# Sequence changes in an antibody Fv directed at a DUF4160 protein

The target was a DUF4160 domain-containing protein from Desulfovibrionaceae.

Target sequence: MLVSGEKLISPTIHRINKIKISLNANDHNSPHIHVVSPDFIVLINIRTCEVFKGQARAAQLNDVLSWVKENQEWLLEEWEKRGK

Starting Fv, numbered sequentially along each chain: VH: QVQLQQSGAEVMKPGASVKISCKGTGYNSTDVFFEWVKQRPGHGLERIGEIYLALGGTNYNEKFRGKATFTADKSSKTAYMQLSSLTSEDSAVYYCARSTEEYTGMDYWGQGTSVTVSS VL: DVLMTQTPLSLPVSLGDQASISCRSSQSLVNENYVTSVEWYLQKPGQSPKLLIYKISNRASGVPDRFSGSGSGTDFTLKISRVEAEDLGVYYCFQSGLSPATFGGGTKLEIK

Structure prediction before any mutation:
């Protein structure tokens, strides 16, 4: 991306109702996803399946955490393709 | 160097609304959260909520839902908090702070904005 | 909501003393879905809060090594090995691992 935005958030890779899940490109951090809905925003570590940033209640995250656990290997592969 | 510059002090009438700004400089990433914190005289710190600059996602402490509304301008790296239906209990210093995905806490804070609600 | 209880409320010290501030959460901060996050902040008179410790025990950039954090479960501690005049102010613990994120009530560090 150009100088005005040094880092772009990748497009949505998955949706669960109004929850959008995306991966960042060219990220030097641990493998993680961004999970955004109208009511919350969290960042989840793909390897540990733990929220490490943001706020949400447990009930809001059940479907997302289940999906991450079921798709962990695919998410790690997609992370590596994006320059890590 | 990272700096957060907040708008100036406000003196308001009960029932009015006020909008506080917080402009971030010294970094280029939009992958940051702006946190909002209230401090009443003689009281401690109380977290209001946050907005994620890159995508505009918000989280509010339920106590402040309906009282505080967050918006942001990604291009200027400026976050805003509007407080509505002001009462004397809203008189406080309001801080913005930055946090990042590195999970390093609220590493930079604005200077605070004093809001005084007087009848 | 998670209540973070700080003790003592006021901690009078002489310069050079060791100081210890406790923060206790109303429920365990260990959760399988969240990384445990306890932070410590110092607010000096007339200033904004400043981050001292994040993730229980990591010092923020520029924080002297006389500050250390520790703890697990419900009990967390901030220690200052040798108090200096610049350390005076109010110390707050903060947890962000359970929603809503909450501050402790504060501990004022002051000269005897």
């Amino acid at each position: 991306m150009l100088v005005s935005g040094e880092k772009l958030i990748s497009p949505t890779i998955h949706r669960i109702n109004k929850i959008k899940i995306s991966l960042n490109a060219n990220d030097h951090n641990s493998p993680h996803i961004h999970v955004v809905s109208p009511d919350f925003i969290v960042l989840i570590n793909i390897r540990t399946c733990e929220v490490f940033k943001g706020q949400a209640r447990a009930a809001q995250l059940n479907d997302v955490l289940s999906w991450v656990k079921e798709n962990q290997e695919w998410l790690l592969e997609e992370w590596e393709k994006r320059g890590k | 160097q990272v700096q957060l510059q907040q708008s100036g002090a406000e003196v308001m009438k009960p029932g009015a609304s006020v909008k506080i700004s917080c402009k971030g400089t010294g970094y280029n990433s939009t992958d940051v959260f702006f946190e909002w914190v209230k401090q009443r005289p003689g009281h401690g710190l109380e977290r209001i909520g946050e907005i994620y600059l890159a995508l505009g996602g918000t989280n509010y402490n339920e106590k402040f839902r309906g009282k505080a509304t967050f918006t942001a301008d990604k291009s200027s790296k400026t976050a805003y908090m509007q407080l509505s239906s002001l009462t004397s209990e809203d008189s406080a210093v309001y801080y913005c702070a930055r946090s990042t995905e590195e999970y390093t806490g609220m590493d930079y804070w604005g200077q605070g904005t004093s809001v005084t609600v007087s009848s | 909501d998670v209540l973070m209880t700080q003790t003592p409320l006021s901690l009078p010290v002489s310069l050079g003393d060791q100081a210890s501030i406790s923060c206790r959460s109303s429920q365990s901060l260990v959760n399988e879905n969240y990384v445990t996050s306890v932070e410590w902040y110092l607010q000096k008179p007339g200033q904004s809060p400043k981050l001292l410790i994040y993730k229980i025990s990591n010092r923020a950039s520029g924080v002297p090594d006389r500050f250390s954090g520790s703890g697990s479960g419900t009990d967390f501690t901030l220690k200052i090995s040798r108090v200096e005049a610049e350390d005076l102010g109010v110390y707050y613990c903060f947890q962000s691992g359970l929603s809503p994120a909450t501050f402790g009530g504060g501990t004022k560090l002051e000269i005897k």

Every structure and binding outcome described here was computed, and none rests on an experimental measurement.

## Step 1. VH E50Y + VL N33E

VH E50, in CDR-H2, lay just within reach of target I41, K53, G54 and Q55. VL N33, in CDR-L1, shared a backbone hydrogen bond with target V51 and rested against L65.

According to the prediction, the E50Y + N33E variant bound far worse than the parent sequence, which was retained. No reliable binding mode emerged. The tyrosine may have crowded the interface while removing a negative charge near target K53, but the new glutamate could equally have been responsible.

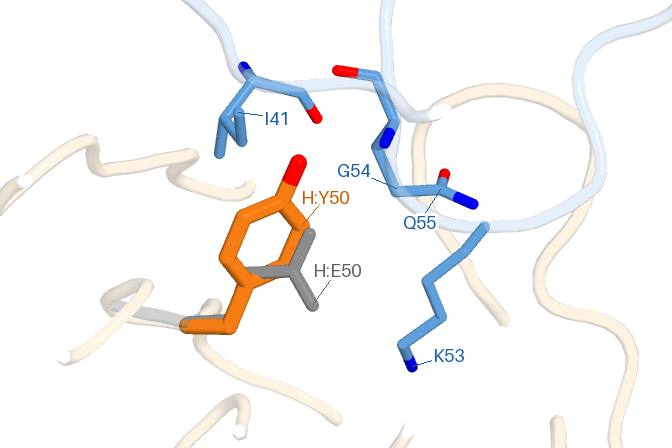
VH E50Y laid onto the parent's pose near target I41, K53, G54 and Q55, with the old side chain gray, the new one orange and target residues blue. In every panel, a dashed line is a polar contact in that particular model; some don't hold up in repeat predictions, and the text doesn't count them.

## Step 2. VH D31N + VH Y52N

VH D31, in CDR-H1, hydrogen-bonded to target N24 and sat near the like charge of D27. VH Y52, in CDR-H2, hydrogen-bonded to target H34 and lay against both H34 and I41.

Built from the parent sequence, the D31N + Y52N variant was predicted to be much the weaker binder and was discarded. It could not be placed on the target with confidence. Any relief of charge repulsion may have been outweighed by the loss of the aromatic ring, although neither change was tested alone.

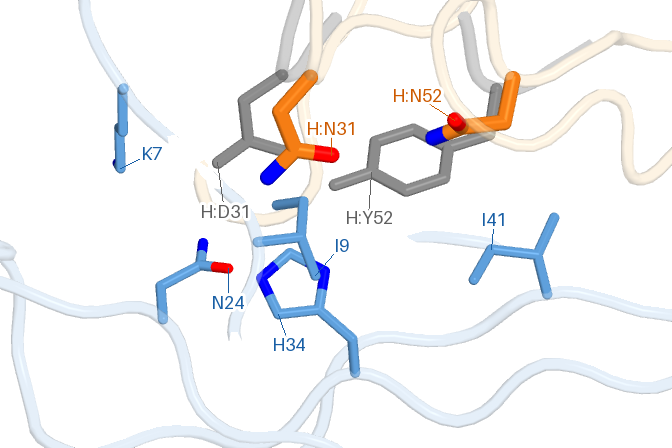
VH D31N + Y52N laid onto the parent's pose, with target K7, I9, N24, H34 and I41.

## Step 3. VH Y52I + VH N59L

VH Y52, the partner of target H34 and I41, was changed to isoleucine. VH N59, also in CDR-H2, which lay against target Q55 and hydrogen-bonded to its backbone, became leucine.

In the model, the Y52I + N59L variant was a far worse binder than the parent sequence and was set aside. Its position on the target was uncertain. Neither aliphatic side chain could form a hydrogen bond, and together with step 2 the result suggested, without proving, a preference for the ring at VH 52.

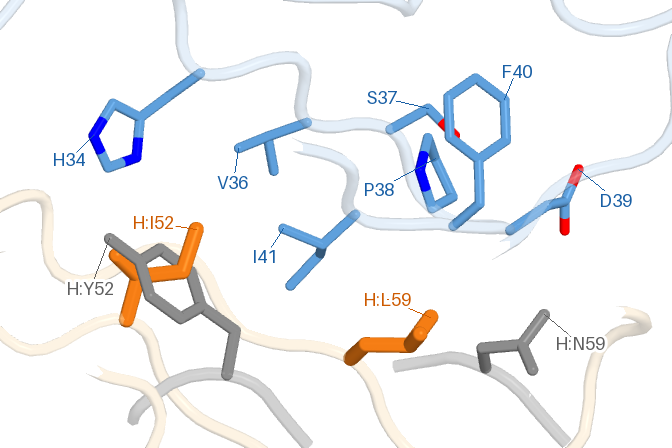
VH Y52I + N59L, with target H34, V36, F40 and I41 among the residues drawn.

## Step 4. VL S37T

VL S37, in CDR-L1, had no steady contact with the target. The change to threonine added a methyl group.

The computed verdict on S37T was a roughly equivalent binder, and the parent sequence stayed in place. The threonine likewise made no lasting contact, which was consistent with the outcome. Elsewhere, the hydrogen bond from VH D31 to target N24 disappeared at no evident cost.

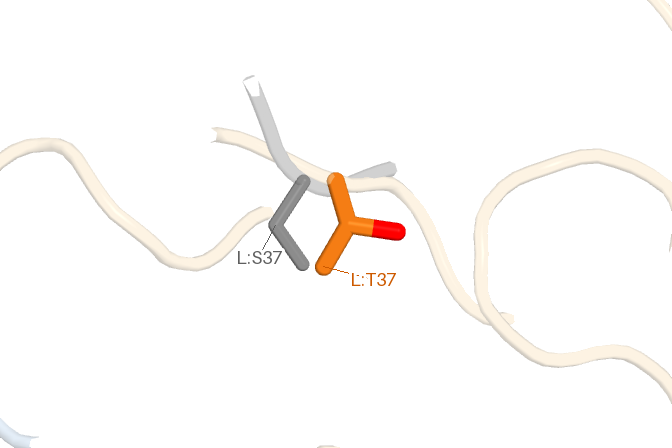
VL S37T, with no target residue close enough to be drawn.

## Step 5. VL S99F

VL S99, in CDR-L3, only grazed Q55 and A56 in a target loop. It was replaced by phenylalanine.

The S99F change appeared to help predicted binding, and the variant became the parent sequence. The ring settled against target Q55, A56 and R57. It probably covered surface that serine was too small to reach, since the alanine methyl and the aliphatic stems of glutamine and arginine can all support an aromatic face.

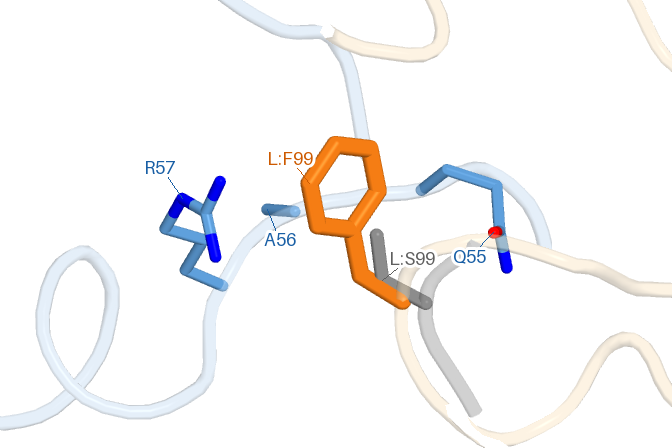
VL S99F beside target Q55, A56 and R57.

## Step 6. VH S99G

VH S99, at the base of CDR-H3, hydrogen-bonded to target K53. Glycine removed its side chain.

The prediction had the S99G variant binding far worse than the parent sequence, so the serine was kept. No dependable complex was obtained. Because this change stood alone, the loss belonged to this position: the hydroxyl probably helped to hold target K53, and glycine may also have loosened the loop.

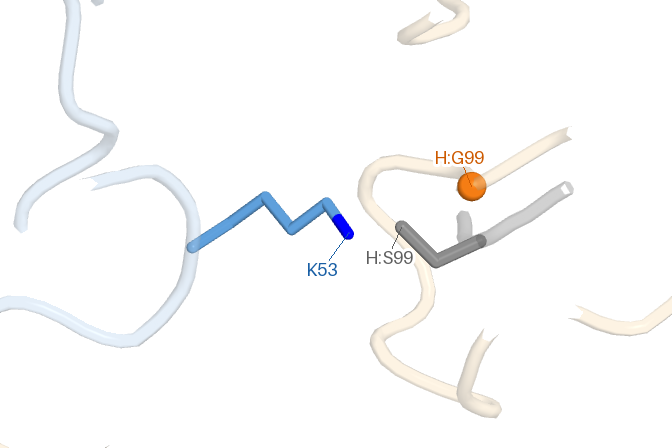
VH S99G beside target K53.

## Step 7. VH Y103F + VL V35M

VH Y103, in CDR-H3, rested on target F52. VL V35, in CDR-L1, lay against target E50 and F52 and shared a backbone hydrogen bond with V51.

Derived from the parent sequence, the Y103F + V35M variant was modelled as the weaker binder and was dropped. VH F103 had no steady contact, while VL M35 kept the backbone bond and target F52 but lost E50. VH T104 came to rest on target K53. The tyrosine hydroxyl may have positioned its ring, or the compact valine may have fitted the target strand better than flexible methionine.

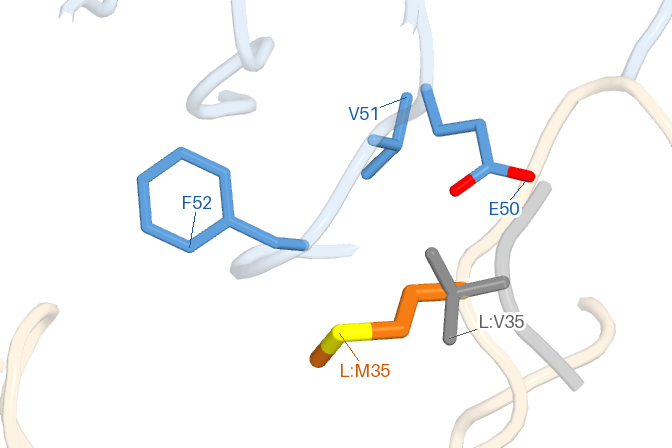
VL V35M beside target E50, V51 and F52.

## Step 8. VH G105Y + VL S37T

Neither VH G105, in CDR-H3, nor VL S37 was in steady contact with the target. They became tyrosine and threonine, respectively.

Against the target, the G105Y + S37T variant was predicted to be a better binder than the parent sequence, which it replaced. Neither new residue made a steady contact, but the interface shifted. VH D31 gained packing and a salt bridge with target K7, and the VH T100 backbone bonded to K53. VH E101 lost its hydrogen bond to target H32, VH Y103 left F52, and VL S96 lost its backbone bond to Q55.

The effect was presumably indirect, perhaps through the shape of CDR-H3. The neutral result of S37T in step 4 pointed toward G105Y, but that test used an earlier parent and the tyrosine was never tried alone.

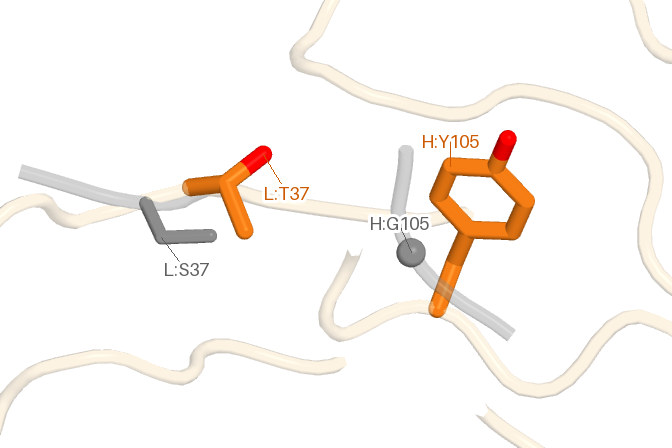
VH G105Y + VL S37T, with no target residue close enough to be drawn.

## Step 9. VH F33G + VL N33D

VH F33, in CDR-H1, lay against target K53. VL N33 still bonded to the backbone of target V51 and touched L65, and by now also hydrogen-bonded to K69.

The predicted verdict on F33G + N33D was a severely impaired binder, and it was not carried forward. The model found no convincing placement. Removing the ring probably left a gap beside target K53. An acid at VL 33 might have paired with target K69, but it also lay near target E50. Both acids tried there, in this step and step 1, accompanied large losses, though each came with a second change.

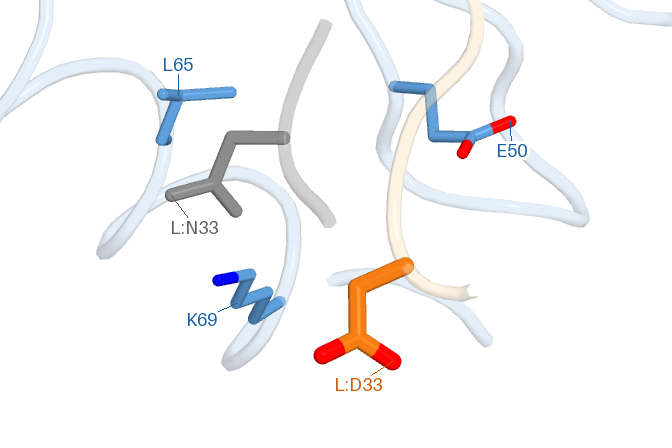
VL N33D laid onto the parent's pose, with target E50, L65 and K69.

## Step 10. VH T104E + VL S96W

VH T104, in CDR-H3, packed against target K53, while VL S96, in CDR-L3, merely brushed Q55.

Together, T104E + S96W appeared to hurt predicted binding badly, and the parent sequence was kept. The arrangement of the complex was left unresolved. Glutamate beside a lysine could look attractive, but VH E35 had already supplied an acid to target K53 in the starting design, and another may have been costly to bury. Alternatively, tryptophan may have lacked room.

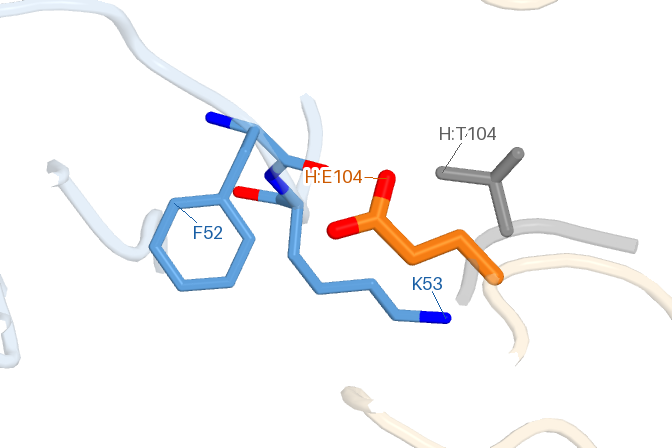
VH T104E laid onto the parent's pose, with target F52 and K53.

## Step 11. VH E101N

VH E101, in CDR-H3, formed a salt bridge with target K7, hydrogen-bonded to N29 and H34, and lay against L43.

By the prediction, the E101N variant bound far worse than the parent sequence, and the glutamate stayed. No trustworthy pose was found. Asparagine remained polar but was shorter and uncharged, so this isolated change implied that the site needed the reach of glutamate, its charge, or both.

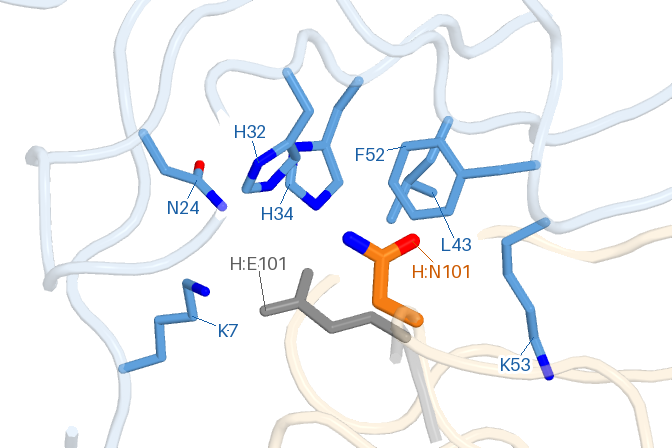
VH E101N laid onto the parent's pose, with target K7, H32, H34 and L43 among the residues drawn.

## Step 12. VH S99P + VH E102N

VH S99 hydrogen-bonded to target K53, whereas VH E102, further along CDR-H3, made only glancing contact with N29.

Made from the parent sequence, the S99P + E102N variant was computed to be by far the weaker binder and was abandoned. It had no well-defined position on the target. Rigid proline and flexible glycine (step 6) both lacked the serine hydroxyl, making its loss the simplest shared explanation. The effect of E102N remained unknown.

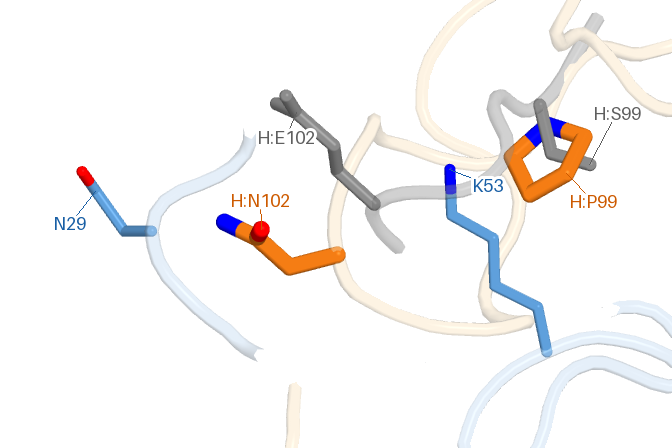
VH S99P + E102N, with target N29 and K53.

## Step 13. VH L53P + VH G57A

Both positions lay in CDR-H2. VH L53 had no steady target contact, and VH G57 scarcely reached target I41.

The L53P + G57A variant was a better predicted binder than the parent sequence and took its place. VH A57 packed against target I41, while VH P53 stayed clear of the target. VH E101 gained packing on target H34 as VH Y52 lost both its packing and its hydrogen bond there, and VH E50 lost a bond to the Q55 backbone.

The added methyl plausibly filled a small nonpolar gap, and both changes may have stiffened the loop, so the credit could not be divided. The bond between VH Y52 and target H34 was apparently dispensable in this setting.

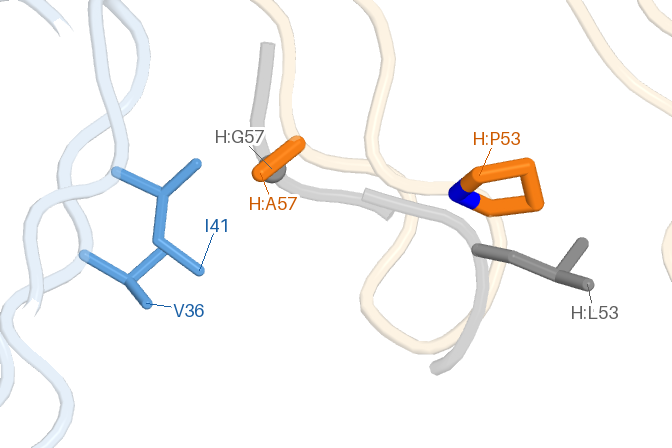
VH L53P + G57A, with target V36 and I41.

## Step 14. VH E101L + VH T104F

VH E101 now hydrogen-bonded to target H34 and lay against H34 and L43. VH T104 rested on target K53.

The modelled verdict on E101L + T104F was a greatly impaired binder, leaving the parent sequence unchanged. No credible binding mode was recovered. Leucine could offer packing but no hydrogen bond, and the outcome agreed with step 11 in suggesting a need for the carboxylate. Phenylalanine may also have crowded target K53.

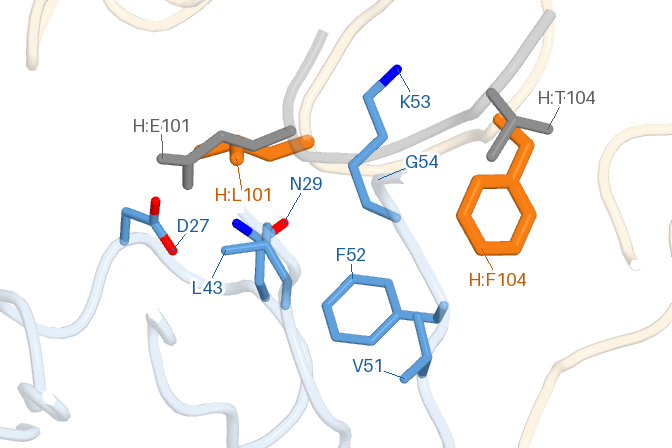
VH E101L + T104F, with target N29, L43, F52 and K53 among the residues drawn.

## Step 15. VH L55F + VH T100I

VH L55, in CDR-H2, packed against target H34. VH T100, in CDR-H3, bonded to target K53 through its backbone.

The L55F + T100I pair seemed to make little difference to predicted binding and was not adopted. VH F55 spread across target K7, I9, H34, V36 and I41, VH I100 kept the backbone bond, and VH E50 regained its bond to the Q55 backbone. However, target K53 lost its salt bridge with VH E35 and its packing with VH T104. The broader aromatic contact may have been offset by this poorer enclosure of the lysine.

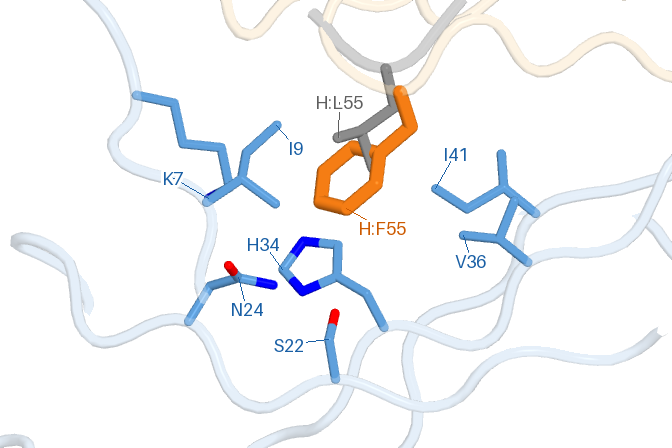
VH L55F, with target K7, I9, H34, V36 and I41 among the residues drawn.

## Step 16. VH Y103F + VL A101G

Both original residues hydrogen-bonded through their backbones, VH Y103 to target K53 and VL A101, in CDR-L3, to target Q55.

According to the prediction, the Y103F + A101G variant bound worse than the parent sequence, which was retained. VH F103 kept its bond, but VL G101 hardly reached target Q55. That glutamine also lost contact with framework residue VH R47. VH N59 exchanged its bond to the target Q55 backbone for one to I41, and VH T58 lost its backbone pairing with target F40.

Glycine may have loosened the site around target Q55. Yet Y103F featured in the loss at step 7 too, so a role for the tyrosine hydroxyl remained possible.

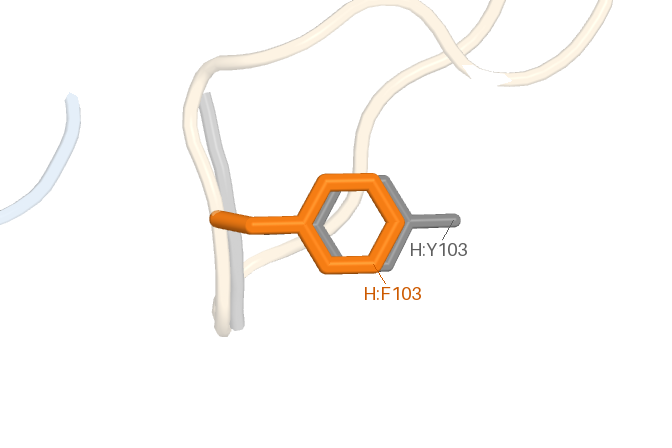
VH Y103F, with no target residue close enough to be drawn.

## The resulting design

The best design was that of step 13, carrying VH L53P + G57A + G105Y and VL S37T + S99F. It was predicted to bind far better than the starting Fv, with a confidently modelled interface.

Final sequence: VH: QVQLQQSGAEVMKPGASVKISCKGTGYNSTDVFFEWVKQRPGHGLERIGEIYPALGATNYNEKFRGKATFTADKSSKTAYMQLSSLTSEDSAVYYCARSTEEYTYMDYWGQGTSVTVSS VL: DVLMTQTPLSLPVSLGDQASISCRSSQSLVNENYVTTVEWYLQKPGQSPKLLIYKISNRASGVPDRFSGSGSGTDFTLKISRVEAEDLGVYYCFQSGLFPATFGGGTKLEIK

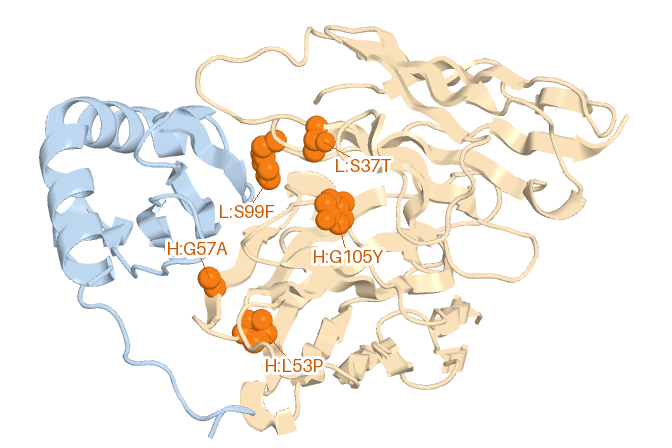
The whole final complex, with the target pale blue, the binder pale orange and side chains that differ from the start shown as orange spheres.

## What the predictions favored

The predictions favored a close enclosure of target K53, with an acid at VH 35, a small hydroxyl at VH 99, backbone bonds from VH 100 and 103, and packing from VH F33 and T104. They also favored glutamate at VH 101, against target H34 and L43. Single changes gave the firmest support to VH S99 and E101, and to an aromatic ring at VL 99 over target Q55, A56 and R57.

Around this core, target I41 was met by the rings of VH F33 and Y52 and the small methyl of VH A57. Target Q55 was held by VH R47, the amide of VH N59 and the VL A101 backbone. Backbone pairing joined VH T58 to target F40, and VL N33 and V35 to target V51, while VL Y34 covered V51 and the helical residues A58 and L61. The favored design also had proline at VH 53 and tyrosine at VH 105, which may have shaped their loops.

The clearest changes to avoid were removal of the VH 99 hydroxyl and the VH 101 carboxylate. Paired changes argued more tentatively against removing the rings at VH 33 and 52 or the hydroxyl at VH 103, placing an acid at VL 33, and enlarging VH 104. Added side-chain bulk accompanied predicted gains at sparsely contacted positions such as VL 99 and VH 57, but light contact was no guarantee of room, as the variants at VH 50 and VL 96 suggested.